# A nanobody against a bacterial response regulator domain

## The covered surface

The binder covered a surface of mixed character on a bacterial response regulatory domain-containing protein: a lysine-bearing loop, a polar loop running into a short strand, and part of the C-terminal helix. The binder was a nanobody, and each trial made one substitution in the parent sequence, meaning the best design up to that point. All structures, and every verdict on whether binding rose, fell or held, came from computation rather than measurement.

Target sequence: MDTCSMPNPILVNDDEPAILKLMARILSKNGHAVDTASNGEEGIKKIEANDYSLILTDIKMPGISGHQVFEHLRNKAKKATPVIGMSGTPWLLDQNNFDAVLQKPSSLKEMLHLIRQFTEK

Starting nanobody: QVQLVESGGGLVQAGGTLKLSCAASGSIFSRLKLAWYRQAPGKQRELVASISFVDYPIYADSVKGRFTISKDNAENTLYLRMNSLKPEDTAVYYCKAETLGGKEYEEYWGQGTQVTVSS

Here is the predicted structure of the unmutated complex.
Amino acid sequence: MDTCSMPNPILVNDDEPAILKLMARILSKNGHAVDTASNGEEGIKKIEANDYSLILTDIKMPGISGHQVFEHLRNKAKKATPVIGMSGTPWLLDQNNFDAVLQKPSSLKEMLHLIRQFTEK
Amino acid sequence: QVQLVESGGGLVQAGGTLKLSCAASGSIFSRLKLAWYRQAPGKQRELVASISFVDYPIYADSVKGRFTISKDNAENTLYLRMNSLKPEDTAVYYCKAETLGGKEYEEYWGQGTQVTVSS
Repeated sequence: MDTCSMPNPILVNDDEPAILKLMARILSKNGHAVDTASNGEEGIKKIEANDYSLILTDIKMPGISGHQVFEHLRNKAKKATPVIGMSGTPWLLDQNNFDAVLQKPSSLKEMLHLIRQFTEK
Repeated sequence: QVQLVESGGGLVQAGGTLKLSCAASGSIFSRLKLAWYRQAPGKQRELVASISFVDYPIYADSVKGRFTISKDNAENTLYLRMNSLKPEDTAVYYCKAETLGGKEYEEYWGQGTQVTVSS
């Protein structure tokens, strides 16, 4: 039984500021608390310092990639937080350890549905 | 705790088909992320396919179109159907279960089943 805890926020990790702002607005409007990271290094720091219910990360980012953020989460931080990778070309991914992948752009309905599946108790 | 037992391996000719099974016991099977990994002699263990509790399958490029991962929550069993087998598919195949969501990351491994594909 839940002991009256508040849901942890969703972390959105993407190096495009317009995408971060858009995603934060959409998710907040749909009842999710949202935190953002503008690069993989910031994403890793936030993952270490905070608990999230779900991580949405851009797969291709300069420097530290979404794959590297995922590897850190599992192997270093030892956290089981679900991770959805975001890609403009998901059909071209040649390796994929994420828990799901969303195409950029995707329909709002499909994105919110998938996010709900991972964040439901 | 979770125990995983693989079965269904064996010797098969190139082009053949095998179906691996992984029986899980003692846990909330439906809430786990499940996967097949393989390890050929002298090589690192590599992901073959995974499937999350939301039934989202992911495949390695080398097996796409040939292998199919599936699960049966009522029987607590994970499957891998392998078609069009090649000699390079020869390896020990391992079942993996890992926690997804919740508190801490935990992972469990089976002992493996040998698949040998002859040319």

Numbering runs sequentially along each chain and follows no antibody scheme.

In the starting model, Lys33 of the nanobody's CDR1 formed a salt bridge with the target's Asp99. CDR2 stretched from the target's Asn96, across Ala100 and Val101, to Gln117 and Phe118 in the helix. CDR3 lay along the target's Lys78 to Pro82, while framework Asp61 sat near a like charge, the target's Asp94.

## The target's Asp99 and Ala80

The first trial put threonine in place of Ser52, a CDR2 residue that only grazed the target's Asp99 and Phe118. The predicted result was a large improvement, and the variant became the parent sequence. Thr52 packed against Asp99. Threonine keeps serine's hydroxyl and adds a methyl group, which probably filled a small gap without sacrificing polarity beside the carboxylate.

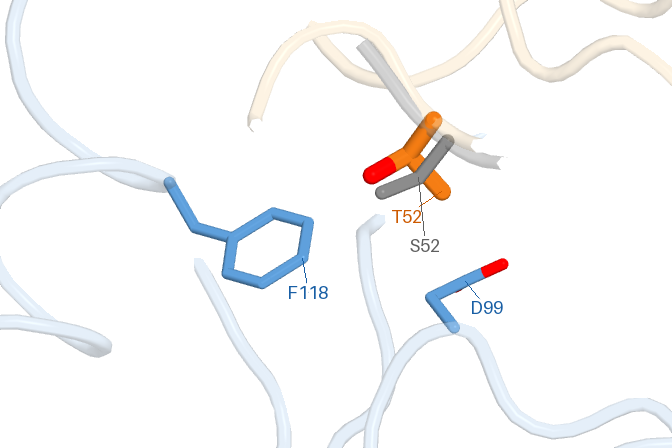
Threonine (orange) in place of Ser52 (gray), with the target's Asp99 and Phe118 in blue. Dashes in these pictures mark polar contacts in a single prediction; the text follows the consensus of the predictions, so the two can differ.

Alanine was next tried in place of Tyr105. This CDR3 tyrosine rested on the target's Arg74, Lys78, Lys79 and Ala80, and its backbone hydrogen-bonded to that of Lys78. Predicted affinity fell far below the parent's, and the variant could not be placed on the target with confidence. An aromatic ring can lie along the hydrocarbon stems of arginine and lysine, a surface that a lone methyl presumably could not cover.

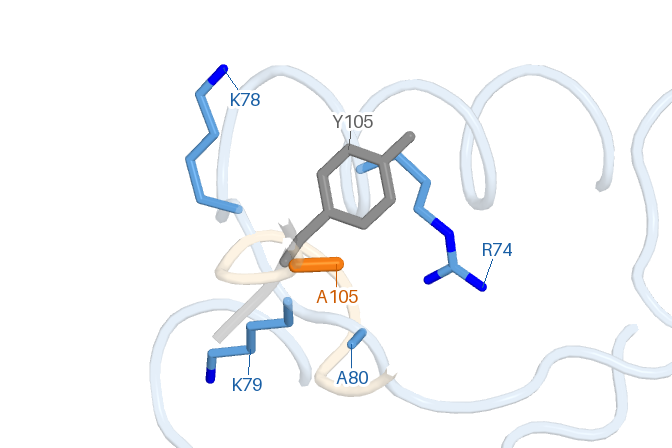
Alanine in place of Tyr105, laid onto the parent's pose beside the target's Arg74, Lys78, Lys79 and Ala80.

The third trial placed asparagine at the site of the binder's Thr99, a CDR3 residue in faint contact with the target's Ala80. Computed affinity was severely compromised, and no reliable binding pose emerged. So light a contact hardly explained the loss; threonine, which branches at its first side-chain carbon, may have helped hold CDR3 in shape.

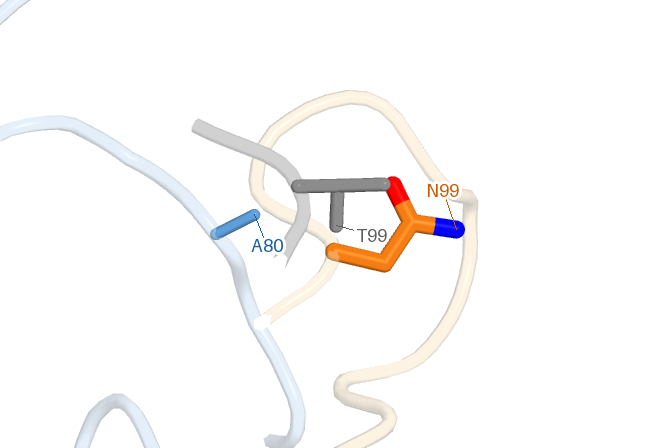
Asparagine in place of the binder's Thr99, near the target's Ala80.

## The target's Asn96 and the CDR3 contacts

Valine in place of Ile58 shortened a CDR2 side chain that packed against the target's Asn96. The substitution was predicted to destabilize the complex. Val58 merely brushed Asn96 and Phe98, suggesting that isoleucine's additional carbon was needed for a snug fit.

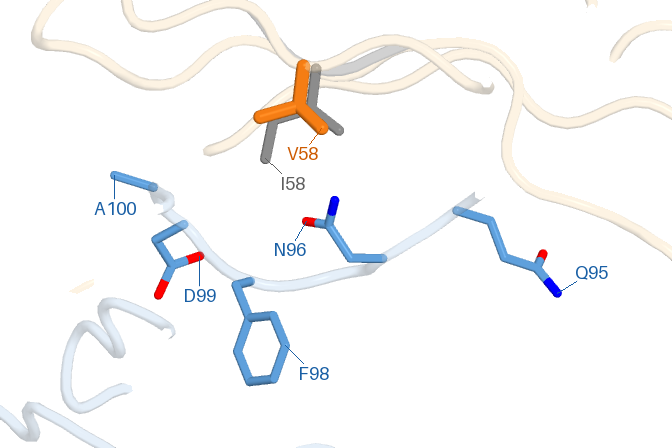
Valine in place of Ile58, facing the target's Gln95, Asn96 and Phe98 to Ala100.

Histidine in place of Ile58 brought a polar ring to the same contact with the target's Asn96. In the prediction, this variant performed far worse than the parent sequence. His58 both packed against Asn96 and hydrogen-bonded to it, so the contacts alone did not account for the decline. Taken with valine, the result suggested that aliphatic shape and length mattered more here than an added hydrogen bond.

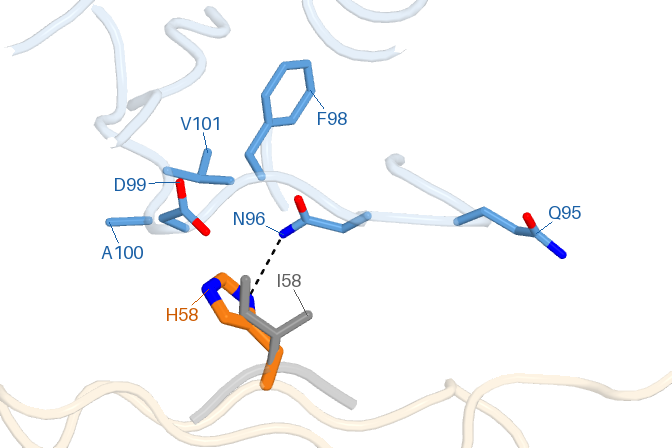
Histidine in place of Ile58, with the target's Gln95, Asn96 and Phe98 to Val101.

The sixth trial returned to CDR3, with tyrosine in place of Thr99 and its slight contact with the target's Ala80. This amounted to a major predicted setback, leaving the binder's position uncertain. Since a small amide and a large ring had both fared badly, threonine's compact, branched shape was plausibly what the loop required.

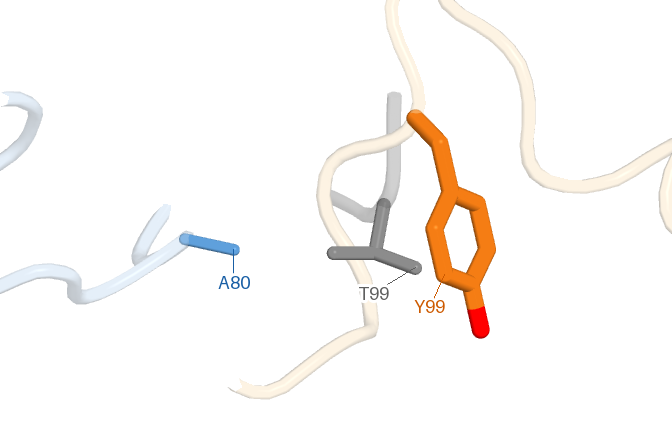
Tyrosine in place of the binder's Thr99, near the target's Ala80.

Glutamate in place of Tyr105 offered a negative charge where the ring had lain against the target's Arg74, Lys78, Lys79 and Ala80. Modelled affinity was greatly diminished relative to the parent, and no trustworthy pose was found. Opposite charges attract, but exposed salt bridges compete with water, and any such attraction apparently could not replace the ring's broad packing.

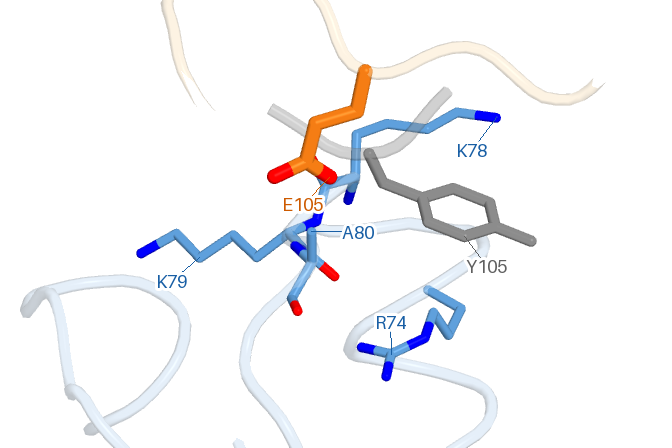
Glutamate in place of Tyr105, superimposed on the parent's pose with the target's Arg74 and Lys78 to Ala80.

## CDR2 and the C-terminal helix

Leucine in place of Phe53 exchanged an aromatic group for an aliphatic one where CDR2 packed on the target's Phe118. Predicted affinity was badly compromised. Leu53 made no lasting contact with the target. It seemed to have given up the ring-to-ring contact without providing any other interaction.

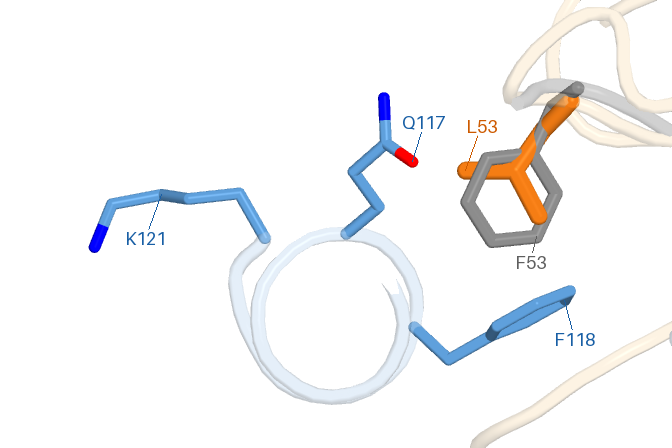
Leucine in place of Phe53, beside the target's Gln117, Phe118 and Lys121.

The ninth trial put methionine in place of the binder's Val54, which sat against the target's Gln117 and Phe118. The calculation pointed to a strongly destabilized complex, with no convincing placement of the binder. Both residues are hydrophobic, so shape was the likelier cause: a long, flexible chain may not have fitted where compact valine met the helix.

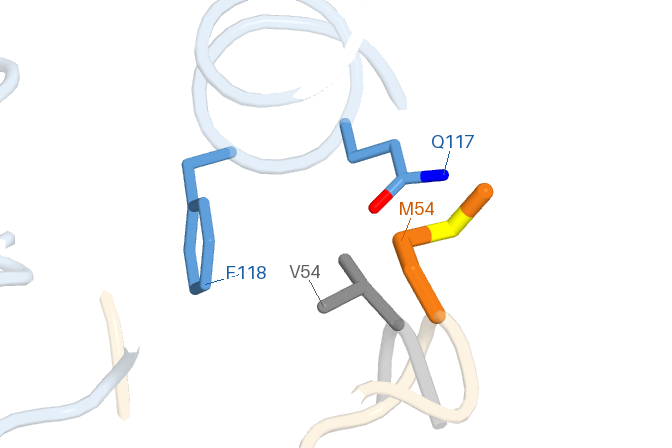
Methionine in place of Val54, with the target's Gln117 and Phe118.

Isoleucine was then tried in place of Pro57, a CDR2 residue with no persistent target contact. The variant was predicted to perform better than the parent sequence and was carried forward. Ile57 had no stable contact either, but the binder's Thr52 now packed on the target's Phe118, and its Tyr56 on the target's Leu114. Removing proline's backbone constraint may have let these neighbours settle against the helix.

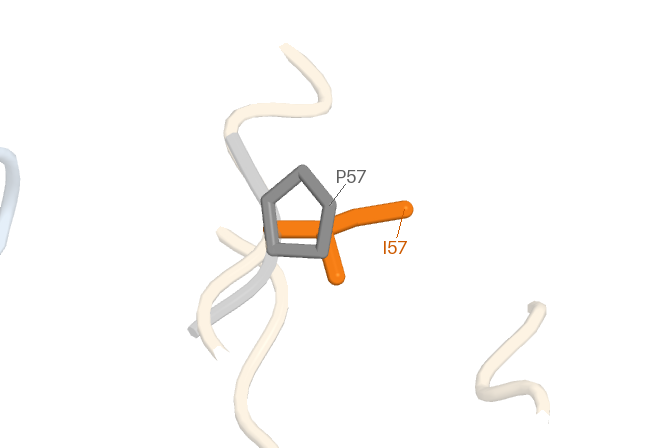
Isoleucine in place of Pro57, with no target residue close enough to be shown.

## Around the target's Phe118

Isoleucine in place of the binder's Leu100 moved a branch point in a CDR3 side chain that touched the target's Pro82, Asp99 and Phe118. The computed result was a setback. Ile100 retained Pro82 and Asp99 but lost Phe118. Leucine branches farther from the backbone, which probably suited this recess better than its isomer did.

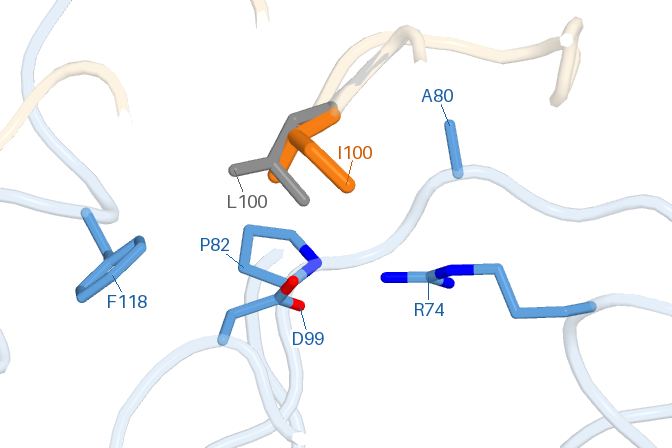
Isoleucine in place of the binder's Leu100, among the target's Arg74, Ala80, Pro82, Asp99 and Phe118.

The twelfth trial put aspartate in place of Phe53, which in the current parent only skimmed the target's Gln117 and Phe118. Predicted affinity improved, and this variant became the parent sequence. Asp53 packed against the target's terminal Lys121 and formed a salt bridge with it, although the binder's Leu100 lost touch with Phe118. Unlike leucine, aspartate appeared to repay the loss of the ring by finding a charged partner.

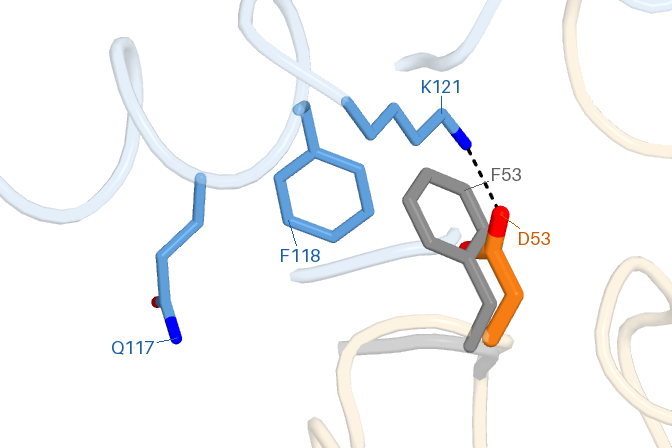
Aspartate in place of Phe53, with the target's Gln117, Phe118 and Lys121.

Glycine in place of the binder's Asp53 removed the side chain that paired with the target's Lys121. Affinity was compromised in the prediction. Gly53 held no regular contact, and the binder's Thr52 stopped packing on the target's Asp99, though Leu100 regained the target's Phe118. This supported the inference that aspartate contributed through its own interaction, beyond simply displacing a bulky ring, although glycine may also have loosened the loop.

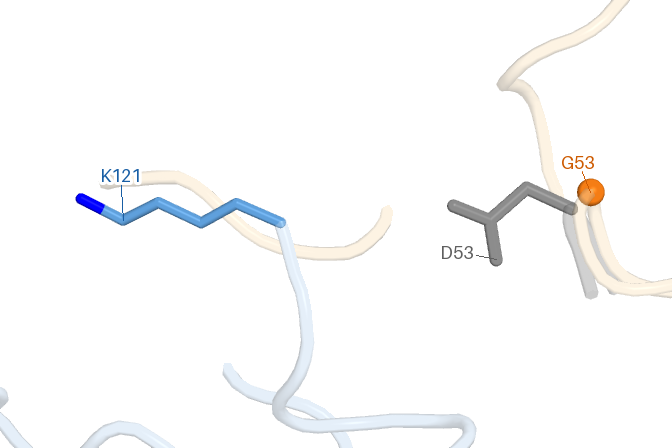
Glycine in place of Asp53, beside the target's Lys121.

## The tyrosines of CDR3 and CDR2

Asparagine in place of Tyr105 set a neutral amide where the ring had covered the target's Arg74 and Lys78 to Ala80. The complex was predicted to be greatly destabilized, and its arrangement could not be modelled with confidence. Small, acidic and neutral polar replacements had now behaved alike, pointing to tyrosine's large, flat side chain as the important feature.

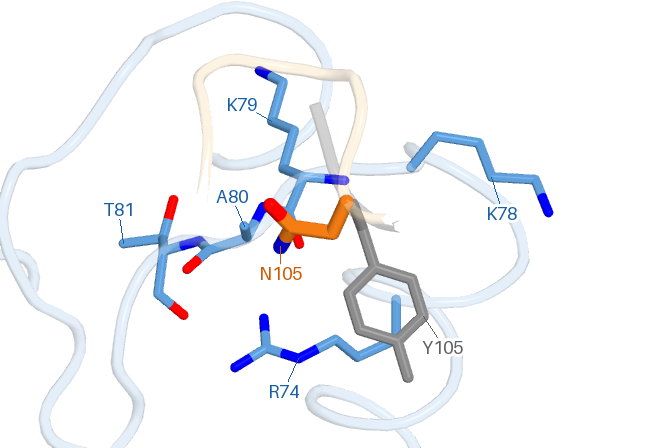
Asparagine in place of Tyr105, overlaid on the parent's pose with the target's Arg74 and Lys78 to Thr81.

Leucine was tried in place of Tyr56, a CDR2 residue that packed on the target's Ala100 and Leu114 and hydrogen-bonded to the backbone of its Val101. The variant's modelled performance was worse than the parent's. Leu56 touched Leu114 and Phe118 but lacked the hydrogen bond and the Ala100 contact. The binder's Thr52 also lost its packing on the target's Asp99 and Phe118, and Val54 lost the target's Gln117. Tyrosine's bond to the strand probably helped position the whole loop.

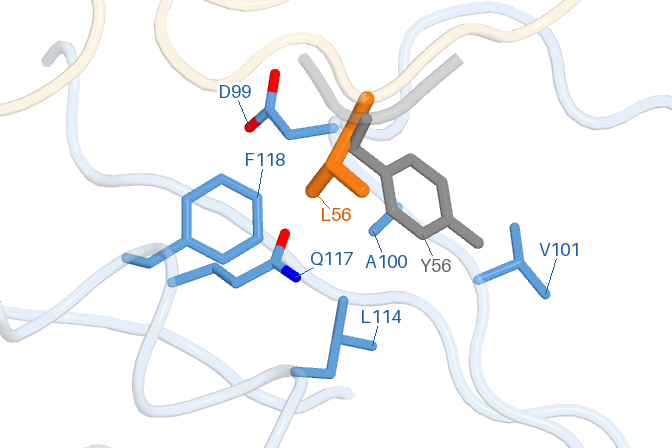
Leucine in place of Tyr56, with the target's Asp99 to Val101, Leu114, Gln117 and Phe118.

## The two target loops

The sixteenth trial put arginine in place of the binder's Lys33. The lysine hydrogen-bonded to the backbone of the target's Asn97 and Phe98, and both packed on and salt-bridged to its Asp99. The prediction was a large setback. Arg33 made all the same contacts, which therefore left the result unexplained. Its broad guanidinium group may have been harder to accommodate than lysine's compact ammonium tip.

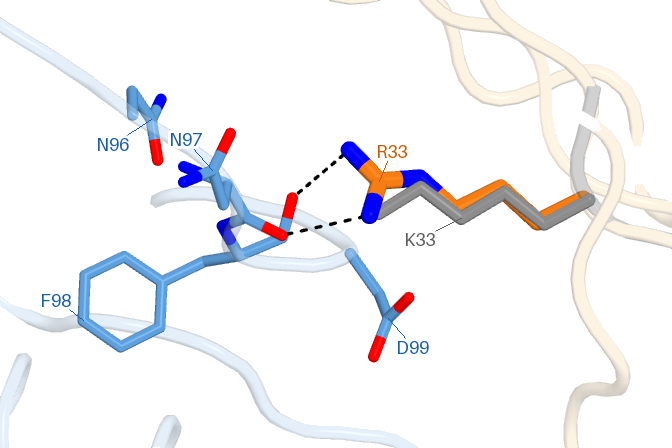
Arginine in place of Lys33, against the target's Asn96 to Asp99.

Aspartate in place of Glu104 shortened a CDR3 side chain that lightly touched the target's Lys78 and Ala80. Computed affinity dropped far below that of the parent sequence. Asp104 kept no steady hold on the target, and the salt bridge between the binder's Asp53 and the target's Lys121 disappeared. A loss in another loop hinted that the binder had shifted, since the faint local contacts explained little.

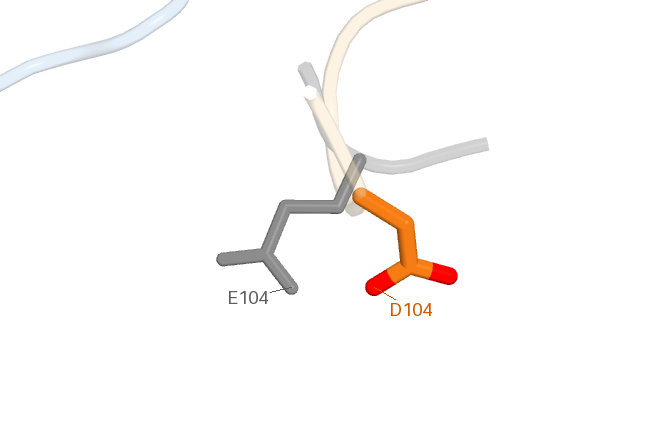
Aspartate in place of Glu104, with the parent laid onto the variant's pose and no target residue near enough to draw.

Isoleucine in place of the binder's Thr52 exchanged a hydroxyl for an ethyl group between the target's Asp99 and Phe118, both of which threonine packed against. Predicted affinity was heavily compromised. Ile52 kept only Phe118, on which the binder's Arg31 and Leu100 now also packed. Meanwhile, the binder's Asp53 lost its salt bridge to the target's Lys121, and Val54 and Ile58 lost their packing on the target's Phe118 and Asn96, respectively. Serine had apparently been too small here, and isoleucine too bulky or too nonpolar.

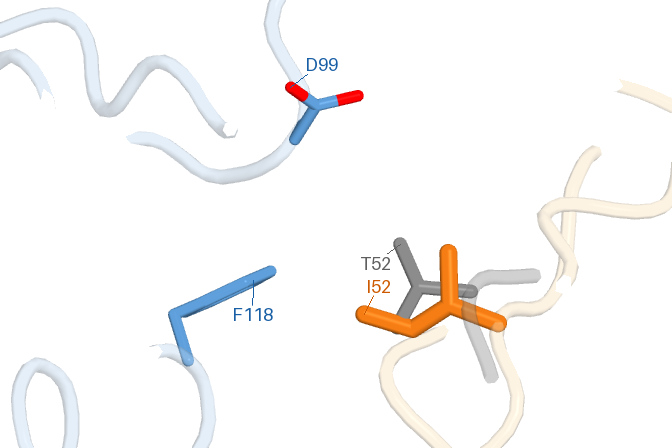
Isoleucine in place of Thr52, with the target's Asp99 and Phe118.

Valine in place of the binder's Gly101 added a side chain where the CDR3 backbone hydrogen-bonded to that of the target's Ala80. The substitution was computed to destabilize the complex severely. The new valine had no consistent target contact. The binder's Leu100 came away from the target's Pro82 and Asp99, while Ile58 gained a contact with the target's Ala100. Glycine probably allowed a close approach or a backbone turn that valine could not reproduce.

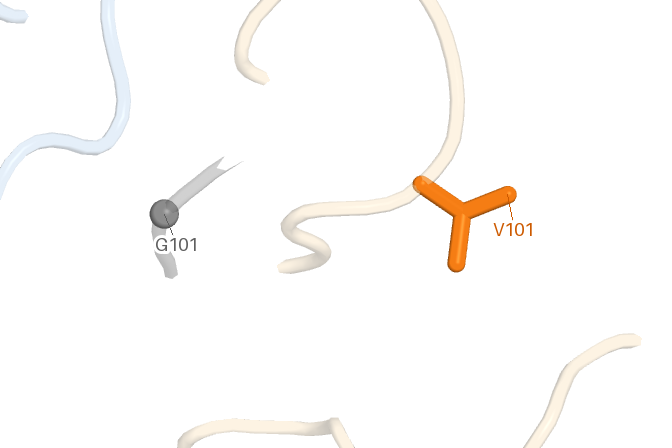
Valine in place of the binder's Gly101, with the parent overlaid on the variant's pose and no target residue within drawing range.

## The whole interface

The best design arose in the twelfth trial and carried threonine in place of Ser52, aspartate in place of Phe53 and isoleucine in place of Pro57, all in CDR2. It was predicted to bind far better than the starting nanobody, with a confidently modelled interface.

Final nanobody: QVQLVESGGGLVQAGGTLKLSCAASGSIFSRLKLAWYRQAPGKQRELVASITDVDYIIYADSVKGRFTISKDNAENTLYLRMNSLKPEDTAVYYCKAETLGGKEYEEYWGQGTQVTVSS

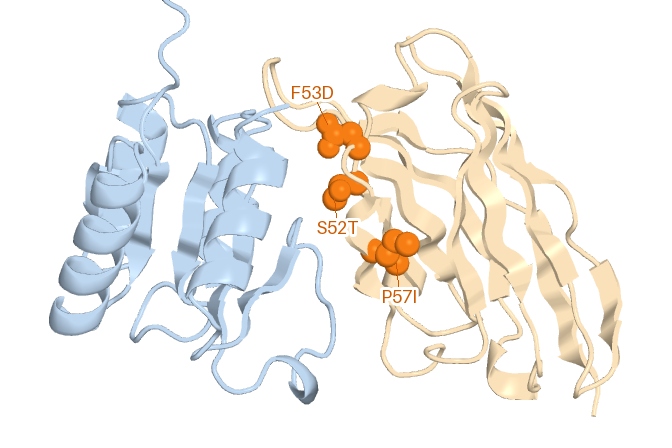
The final complex, with the target in pale blue, the binder in pale orange and the side chains that differ from the start as orange spheres.

Along the target's polar loop and strand, the predictions favored lysine at binder position 33 for Asp99 and the adjacent backbone, threonine at 52 between Asp99 and Phe118, and isoleucine at 58 against Asn96. Framework Tyr37 and the backbone of Leu47 added hydrogen bonds to the target's Asn97 and Gln95, though neither position was varied.

Toward the helix, they favored aspartate at binder position 53 for the target's Lys121, compact valine at 54 against Gln117 and Phe118, and tyrosine at 56 to link Leu114 with the Val101 backbone. Isoleucine was preferred to proline at 57, apparently for its effect on its neighbours.

In CDR3, they favored tyrosine at 105 across the target's Arg74 and Lys78 to Ala80, glycine at 101 for backbone pairing with Ala80, and leucine at 100 against Pro82 and Asp99. The binder's Thr99 and Glu104 were best retained despite their slight contacts.

The changes to avoid, by these predictions, were removing either tyrosine ring, adding bulk at binder positions 52, 54 or 101, and assuming that similar residues were interchangeable. On this surface, arginine did not stand in for Lys33, valine for Ile58, isoleucine for Leu100 or aspartate for Glu104.